# Recognition of the GntR-family regulator YhcF by a helical minibinder

The surface covered in this study belongs to YhcF, a GntR-family DNA-binding transcriptional regulator from Bacteroidota; the sequence shown may be only one domain of the protein. It comprises an N-terminal loop, the helix that follows, and a second patch where two further helices meet through a short loop. Aliphatic and aromatic side chains lie here among polar and charged ones.

Target sequence: MEFKDKQSIYLQIADYICEQILLGKWPPNERIPSVRDLGGMLEVNPNTIMRTYDFLQNKEIIFNKRGIGYSVSEDAQQRILLYKKERFLESELPEVFKTLYLLNITMDEVETLYKQFVVDTFPLNN

Starting binder, 66 residues: PLSPSERFYRASKVILALARLAGASDEEYEALHIRLLRITFRLYRADYGLTPEQEDQADDIEEAEQ

Co-folded model of the target and the binder:
Amino acid sequence: MEFKDKQSIYLQIADYICEQILLGKWPPNERIPSVRDLGGMLEVNPNTIMRTYDFLQNKEIIFNKRGIGYSVSEDAQQRILLYKKERFLESELPEVFKTLYLLNITMDEVETLYKQFVVDTFPLNN
Amino acid sequence: PLSPSERFYRASKVILALARLAGASDEEYEALHIRLLRITFRLYRADYGLTPEQEDQADDIEEAEQ
């Protein structure tokens, strides 16, 4: 069986953690679940959680306090938005551009649709 | 073609978005999210024939199939 473009478990866990931080459930400078606790909660090997935490630490989204554990970085929300923007621009946007090109949709049309989408979708601006 | 685990993962994102729109509480949303992730990870291990001890090795297996 051949499967392509599959996101590894540790990256799916990273996305879950980023969501908790963006929603404010895990505030800046506060401790996040231990490797053991999160592994038990998600029913995954602790090594997978360690790989996830290494990944997030390299992105400066979380940090390790020696002898205490991992905590949310002070600027984690900004770091998460940067990470998600980079991933979108690199992984998703090219497929959108391909579709726009094949359907002969111009960037002027896209701009008009985007502006209307914002007006329609965020009712405080309606 | 998408693997069974990828199909489930993508469907679970839609389910979570609909729960938000339907007014699920934060507690209800979180419980649903965790359960969907547990199922996704179980399907992922089955897709690659991995034990829990091997679950972080899927990228290595794909690289070996050059």

All structures and effects below come from structure prediction, not measurement, and real binding may differ. Each candidate carries substitutions in the binder and is compared with the parent sequence, the best design up to that point.

## 1. E6→P and E55→Y

The pair E6→P, in helix 1, and E55→Y, in helix 3, is disfavored by the calculation. No reliable binding arrangement emerges. In the parent sequence, E6 only grazes the target, whereas E55 rests against target V44, N45 and T48, hydrogen-bonding to the N45 backbone and to T48. Tyrosine may fit this polar site poorly, or proline may disturb helix 1.

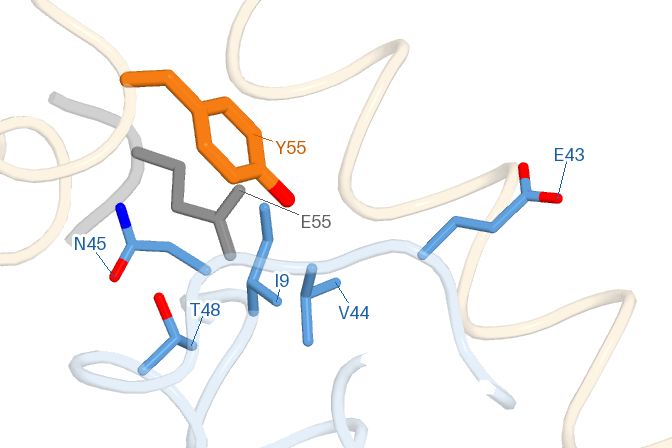
E55→Y laid onto the parent's pose near target I9, V44, N45 and T48, with the old side chain gray, the new one orange and target residues blue. Dashes in these pictures mark polar contacts in a single prediction; the discussion ignores those that don't recur across predictions.

## 2. P4→Q

With P4→Q, at the start of helix 1, predicted binding is essentially unchanged. Proline lies against target F3, while glutamine finds no lasting partner, and binder Y9 also leaves target Q12. These contacts appear dispensable. The parent sequence is retained.

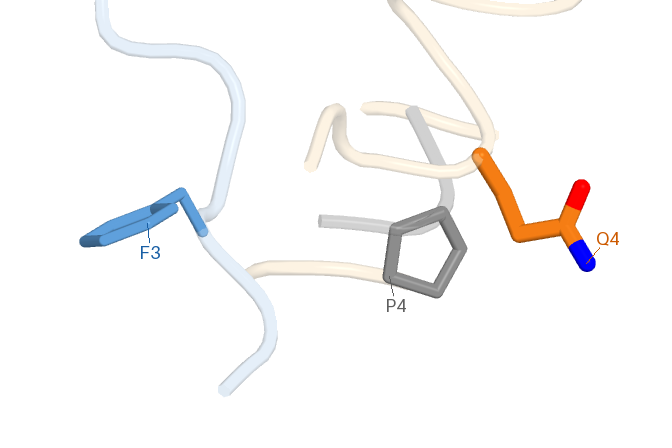
P4→Q beside target F3.

## 3. E30→L and R38→K

Combining E30→L and R38→K in helix 2 weakens the modelled interaction. The candidate cannot be placed with confidence. Leucine cannot reproduce the hydrogen bond from E30 to target Y16 or its salt bridge with K25. Lysine keeps the charge that pairs R38 with target E43, but lacks the guanidinium of arginine, which hydrogen-bonds to the M41 backbone. Either loss could contribute.

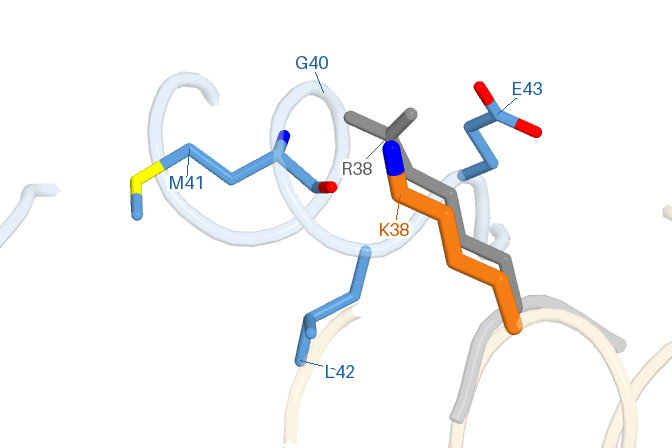
R38→K near target M41, L42 and E43.

## 4. Y44→D and E53→Y

Predicted binding is reduced by Y44→D in helix 2 together with E53→Y in the following loop. The placement of the binder becomes uncertain. Y44 originally covers target K6, S8 and I9, while E53 only brushes N45. A short, charged aspartate is plausibly a poor neighbor for the hydrophobic I9, although its effect is not isolated.

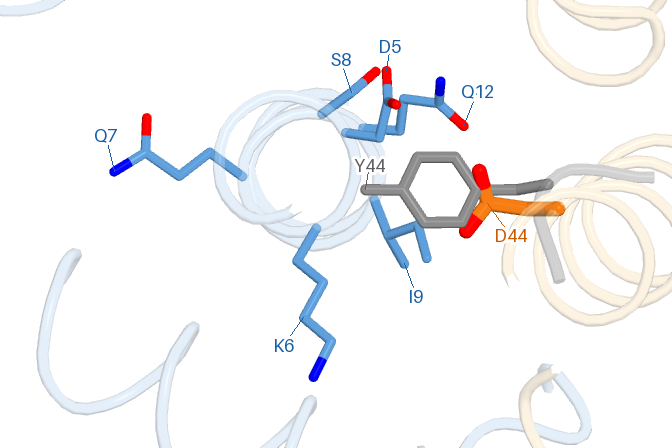
Y44→D near target K6, S8 and I9.

## 5. D56→N

The helix 3 substitution D56→N leaves the modelled interaction about as strong as before. A backbone hydrogen bond to target R51 gives way to packing and hydrogen bonding with T48, and binder E55 gains contact with target I9. The charge at position 56 seems unnecessary, but the substitution is not adopted.

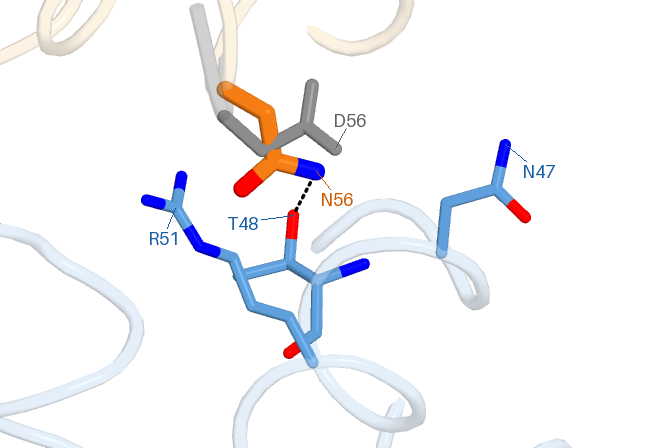
D56→N near target N47, T48 and R51.

## 6. E30→D and P52→I

Together, E30→D in helix 2 and P52→I in the loop before helix 3 are expected to enhance affinity. The shorter acid keeps the salt bridge with target K25, though here it loses Y16. Isoleucine preserves the backbone hydrogen bond to target N45 and adds packing against V44 and N45, while binder E55 reaches target I9. Extra nonpolar contact is a plausible cause, but the substitutions cannot be separated. Both enter the parent sequence.

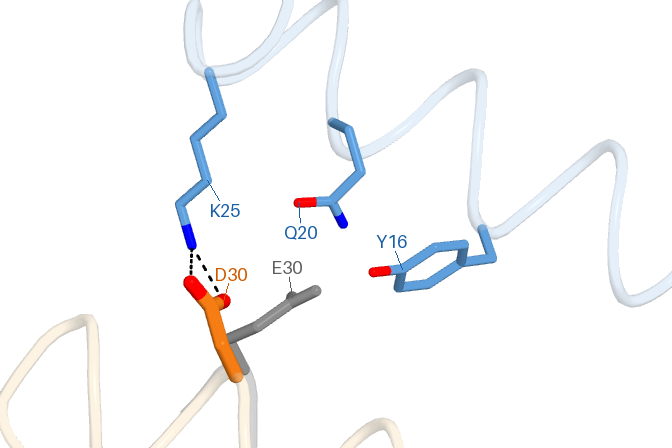
E30→D near target Y16, Q20 and K25.

## 7. H33→Q and D59→E

H33→Q in helix 2 and D59→E in helix 3 make little difference to predicted binding. Glutamine stays against target Y16 and hydrogen-bonds to E19, a bond that binder Y29 loses. Glutamate keeps the hydrogen bond to target S8 and the contacts with Y10 and R51, but not the R51 salt bridge. Gains and losses may cancel, and neither substitution is kept.

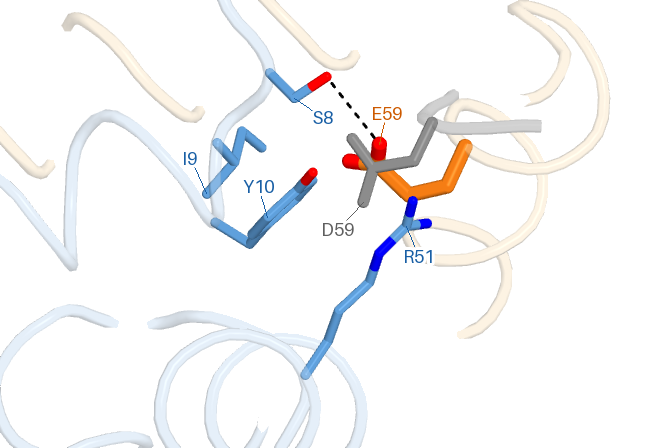
D59→E near target S8, Y10 and R51.

## 8. Y9→R

Y9→R, in helix 1, is favored by the calculation. Arginine maintains the contact that tyrosine makes with target Q12 and adds a hydrogen bond to Q7. A long, flexible donor appears to suit this polar edge, even though hydrogen bonds from binder Y29 to target E19 and from binder D59 to target S8 lapse. R9 is carried forward.

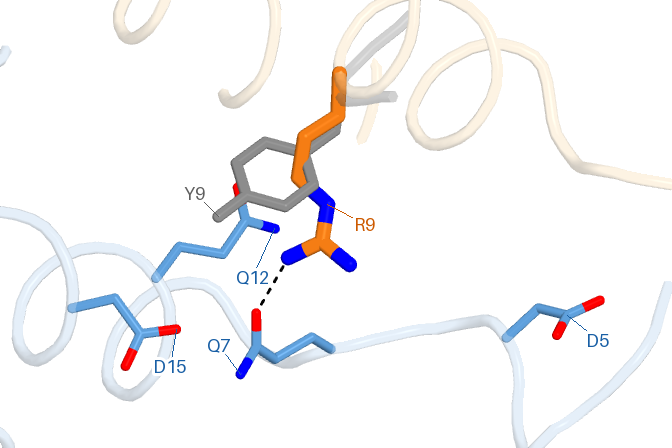
Y9→R near target Q7 and Q12.

## 9. R9→Y and E53→D

When the reversion R9→Y accompanies the loop substitution E53→D, predicted binding is weaker. Tyrosine loses the hydrogen bond to target Q7 and only skims Q12 and D15, and binder Y48 loses its bond to target K6. Position 53 keeps its backbone hydrogen bond to target N45. Read alongside candidate 8, this points to the loss of arginine, so R9 stays.

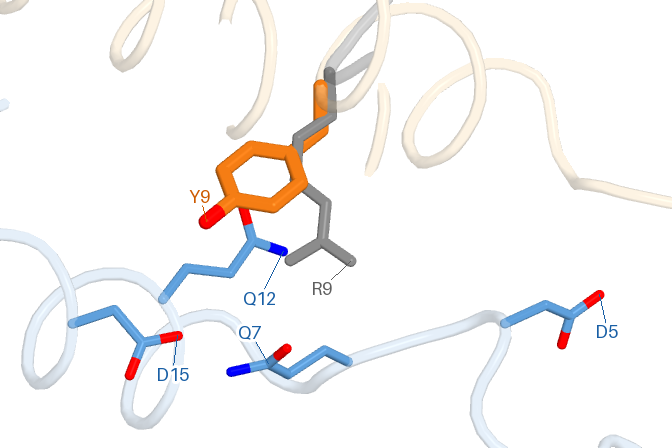
R9→Y near target Q7, Q12 and D15.

## 10. L37→V and F41→S

The modelled interaction gets much weaker with L37→V and F41→S in helix 2. No dependable complex is obtained. In the parent sequence, L37 lies against target Y16 and L42, and the F41 ring sits among I9, Q12, I13, L42 and V44. Shrinking both side chains, and making one polar, probably leaves this hydrophobic center unfilled.

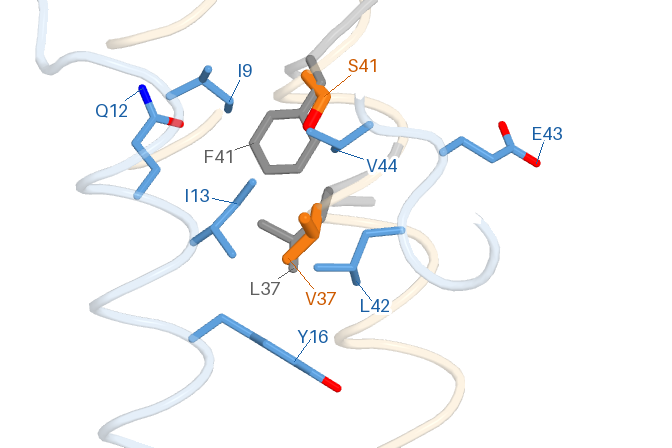
L37→V and F41→S near target I9, I13, Y16, L42 and V44.

## 11. D26→E and R38→K

For D26→E and R38→K, both in helix 2, predicted binding is about the same. The longer acid reaches target K25 and forms a salt bridge. Lysine retains the contact with target L42 and the salt bridge with E43, but loses the M41 backbone bond. Lysine is thus tolerated in this setting, which casts suspicion on E30→L in candidate 3. The parent sequence stands.

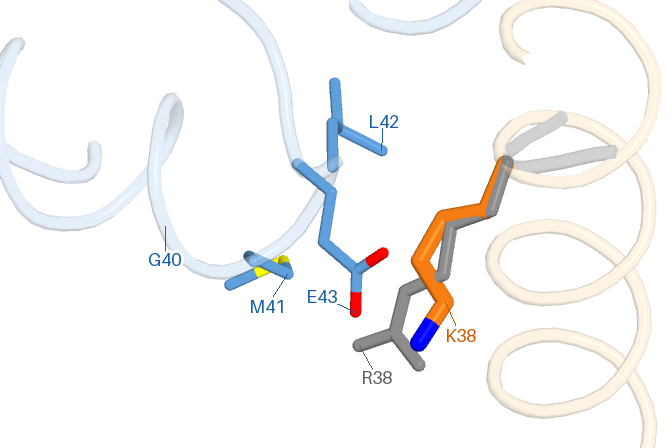
R38→K near target M41, L42 and E43.

## 12. Y44→I and E62→T

Y44→I in helix 2 and E62→T in helix 3 improve predicted binding. Isoleucine gives up target S8 but stays against I9. Threonine settles against target K6, Q7 and S8, where glutamate only grazes K6. Binder D59 also gains contact with target S8 and I9, including a hydrogen bond to the I9 backbone, while binder F41 loses target L42. The smaller side chains may jointly let helix 3 approach the target's N-terminal loop. Both are carried forward.

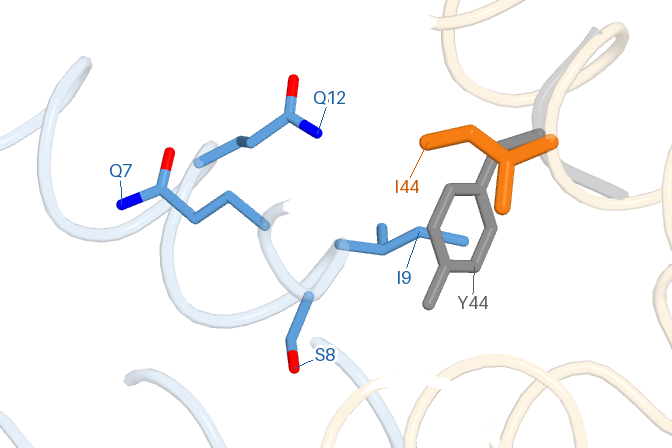
Y44→I near target S8, I9 and Q12.

## 13. E63→R

The charge reversal E63→R in helix 3 is expected to reduce affinity. Glutamate hydrogen-bonds to target S8 and Y10 and lies against Y10. Arginine loses these interactions and brings a positive charge close to target R51, so repulsion probably adds to the cost.

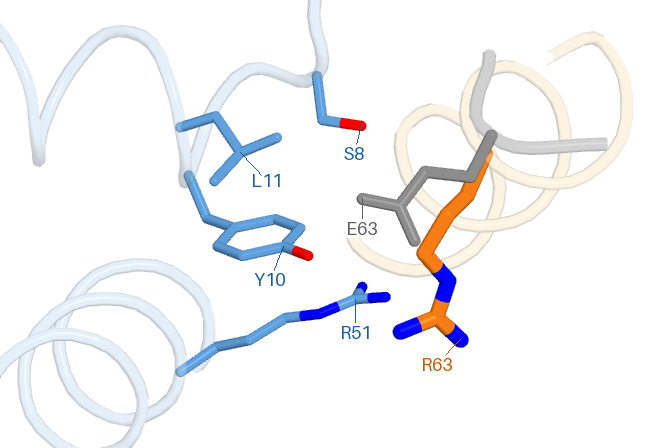
E63→R near target S8, Y10 and R51.

## 14. R9→L and E55→D

The calculation strongly disfavors R9→L in helix 1 combined with E55→D in helix 3. Leucine touches target Q12 but cannot hydrogen-bond to Q7. Aspartate keeps the bond to the target N45 backbone but loses V44 and the T48 hydrogen bond, apparently for lack of reach. Binder R20 also comes near the like-charged target K25. The share of each substitution is unresolved.

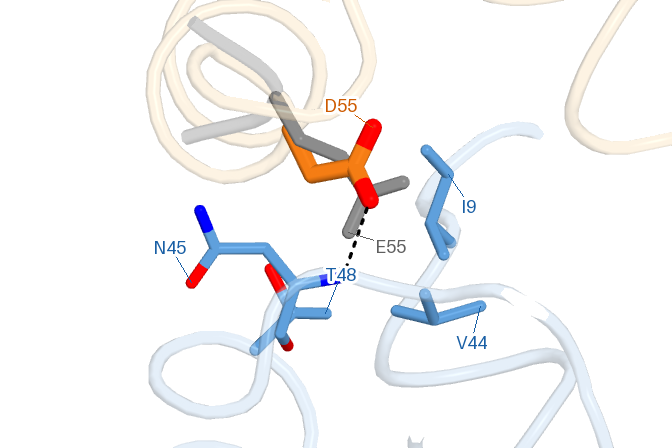
E55→D near target I9, V44, N45 and T48.

## 15. R38→F

Predicted binding is far weaker after R38→F in helix 2. The model no longer settles on a trustworthy arrangement. Phenylalanine can form neither the salt bridge with target E43 nor the hydrogen bond to the M41 backbone. Since lysine is tolerated in candidate 11, a positive charge on a flexible chain seems the main requirement.

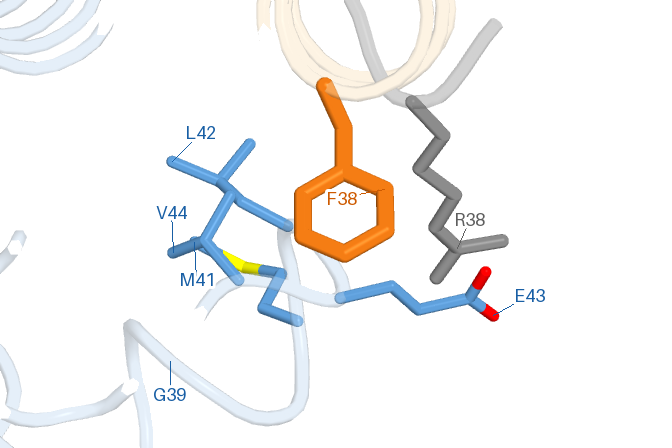
R38→F laid onto the parent's pose near target M41, L42 and E43.

## 16. D56→P

D56→P, in helix 3, greatly reduces predicted binding. Neither residue makes much contact with the target, yet the binder shifts: its I52 loses packing with target N45, and its D59 loses S8 and the I9 backbone bond. Asparagine is tolerated here in candidate 5, so the likely cause is distortion of the helix by proline, which has no amide hydrogen to donate.

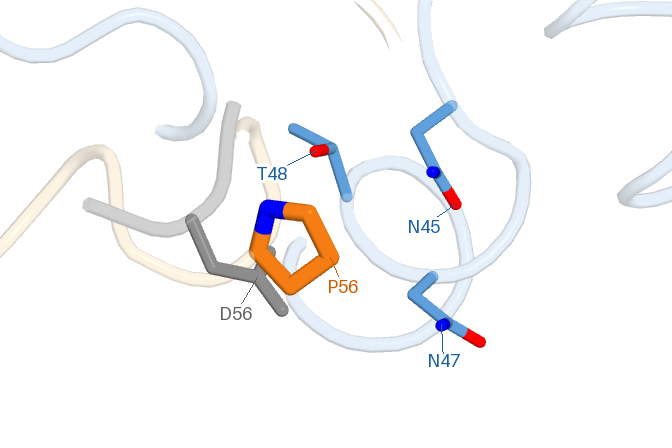
D56→P near target N45, N47 and T48.

## 17. E6→Y and E55→Q

With E6→Y in helix 1 and E55→Q in helix 3, the modelled interaction gets weaker. Tyrosine keeps target D5 but loses K6, and binder T62 loses target S8. Glutamine preserves the packing and the target T48 hydrogen bond, but not the bond to the N45 backbone. A carboxylate may be the better acceptor here, although position 55 is never changed alone.

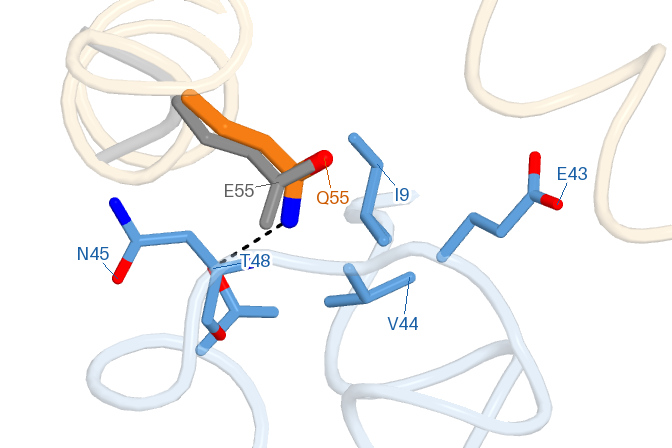
E55→Q near target V44, N45 and T48.

## 18. R45→K

R45→K, in helix 2, is strongly disfavored by the calculation. Both side chains merely graze the target around E43, so their own contacts do not explain the result. Binder I52, however, loses its packing against target V44 and N45 and its backbone hydrogen bond to N45. Arginine may help hold the binder's loop in position.

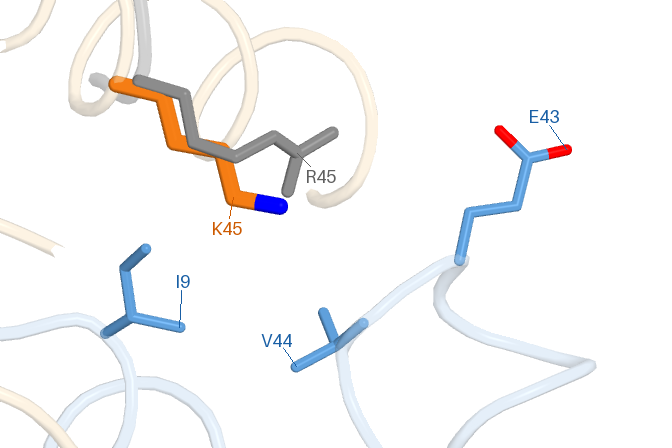
R45→K near target I9, E43 and V44.

## What the target asks of a binder

The best design is candidate 12, which differs from the start by Y9→R, E30→D, Y44→I, P52→I and E62→T. Its predicted binding is far stronger than that of the starting binder, and its interface is modelled with confidence.

Final sequence: PLSPSERFRRASKVILALARLAGASDEEYDALHIRLLRITFRLIRADYGLTIEQEDQADDITEAEQ

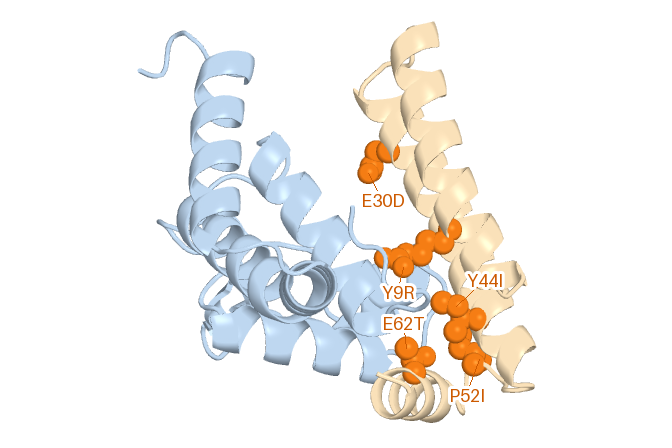
The final complex, with the target pale blue, the binder pale orange and side chains that differ from the start as orange spheres.

The predictions favor a hydrophobic center on helix 2, with binder I34, L37, F41 and I44 covering target I9, I13, Y16, M41, L42 and V44. Binder I52 extends this patch and hydrogen-bonds to target N45 through its backbone.

Around that center, they favor matched polar groups. Binder R9 donates a hydrogen bond to target Q7, a positive side chain at position 38 pairs with target E43, and D30 hydrogen-bonds to target Y16 in the final model. On helix 3, E55 spans the target N45 backbone and T48, D59 binds the I9 and Y10 backbone, and E63 engages S8 and Y10. The compact T62 fits against the target's N-terminal loop.

The calculations argue against shrinking binder L37 and F41 together, an aromatic ring at position 38, a positive charge at 63 and proline at 56. Alternatives to E55 and a charge at 44 are also suspect, though tested only in pairs. Binder R45 is best retained: despite its slight contact with the target, even lysine is predicted to be a poor replacement.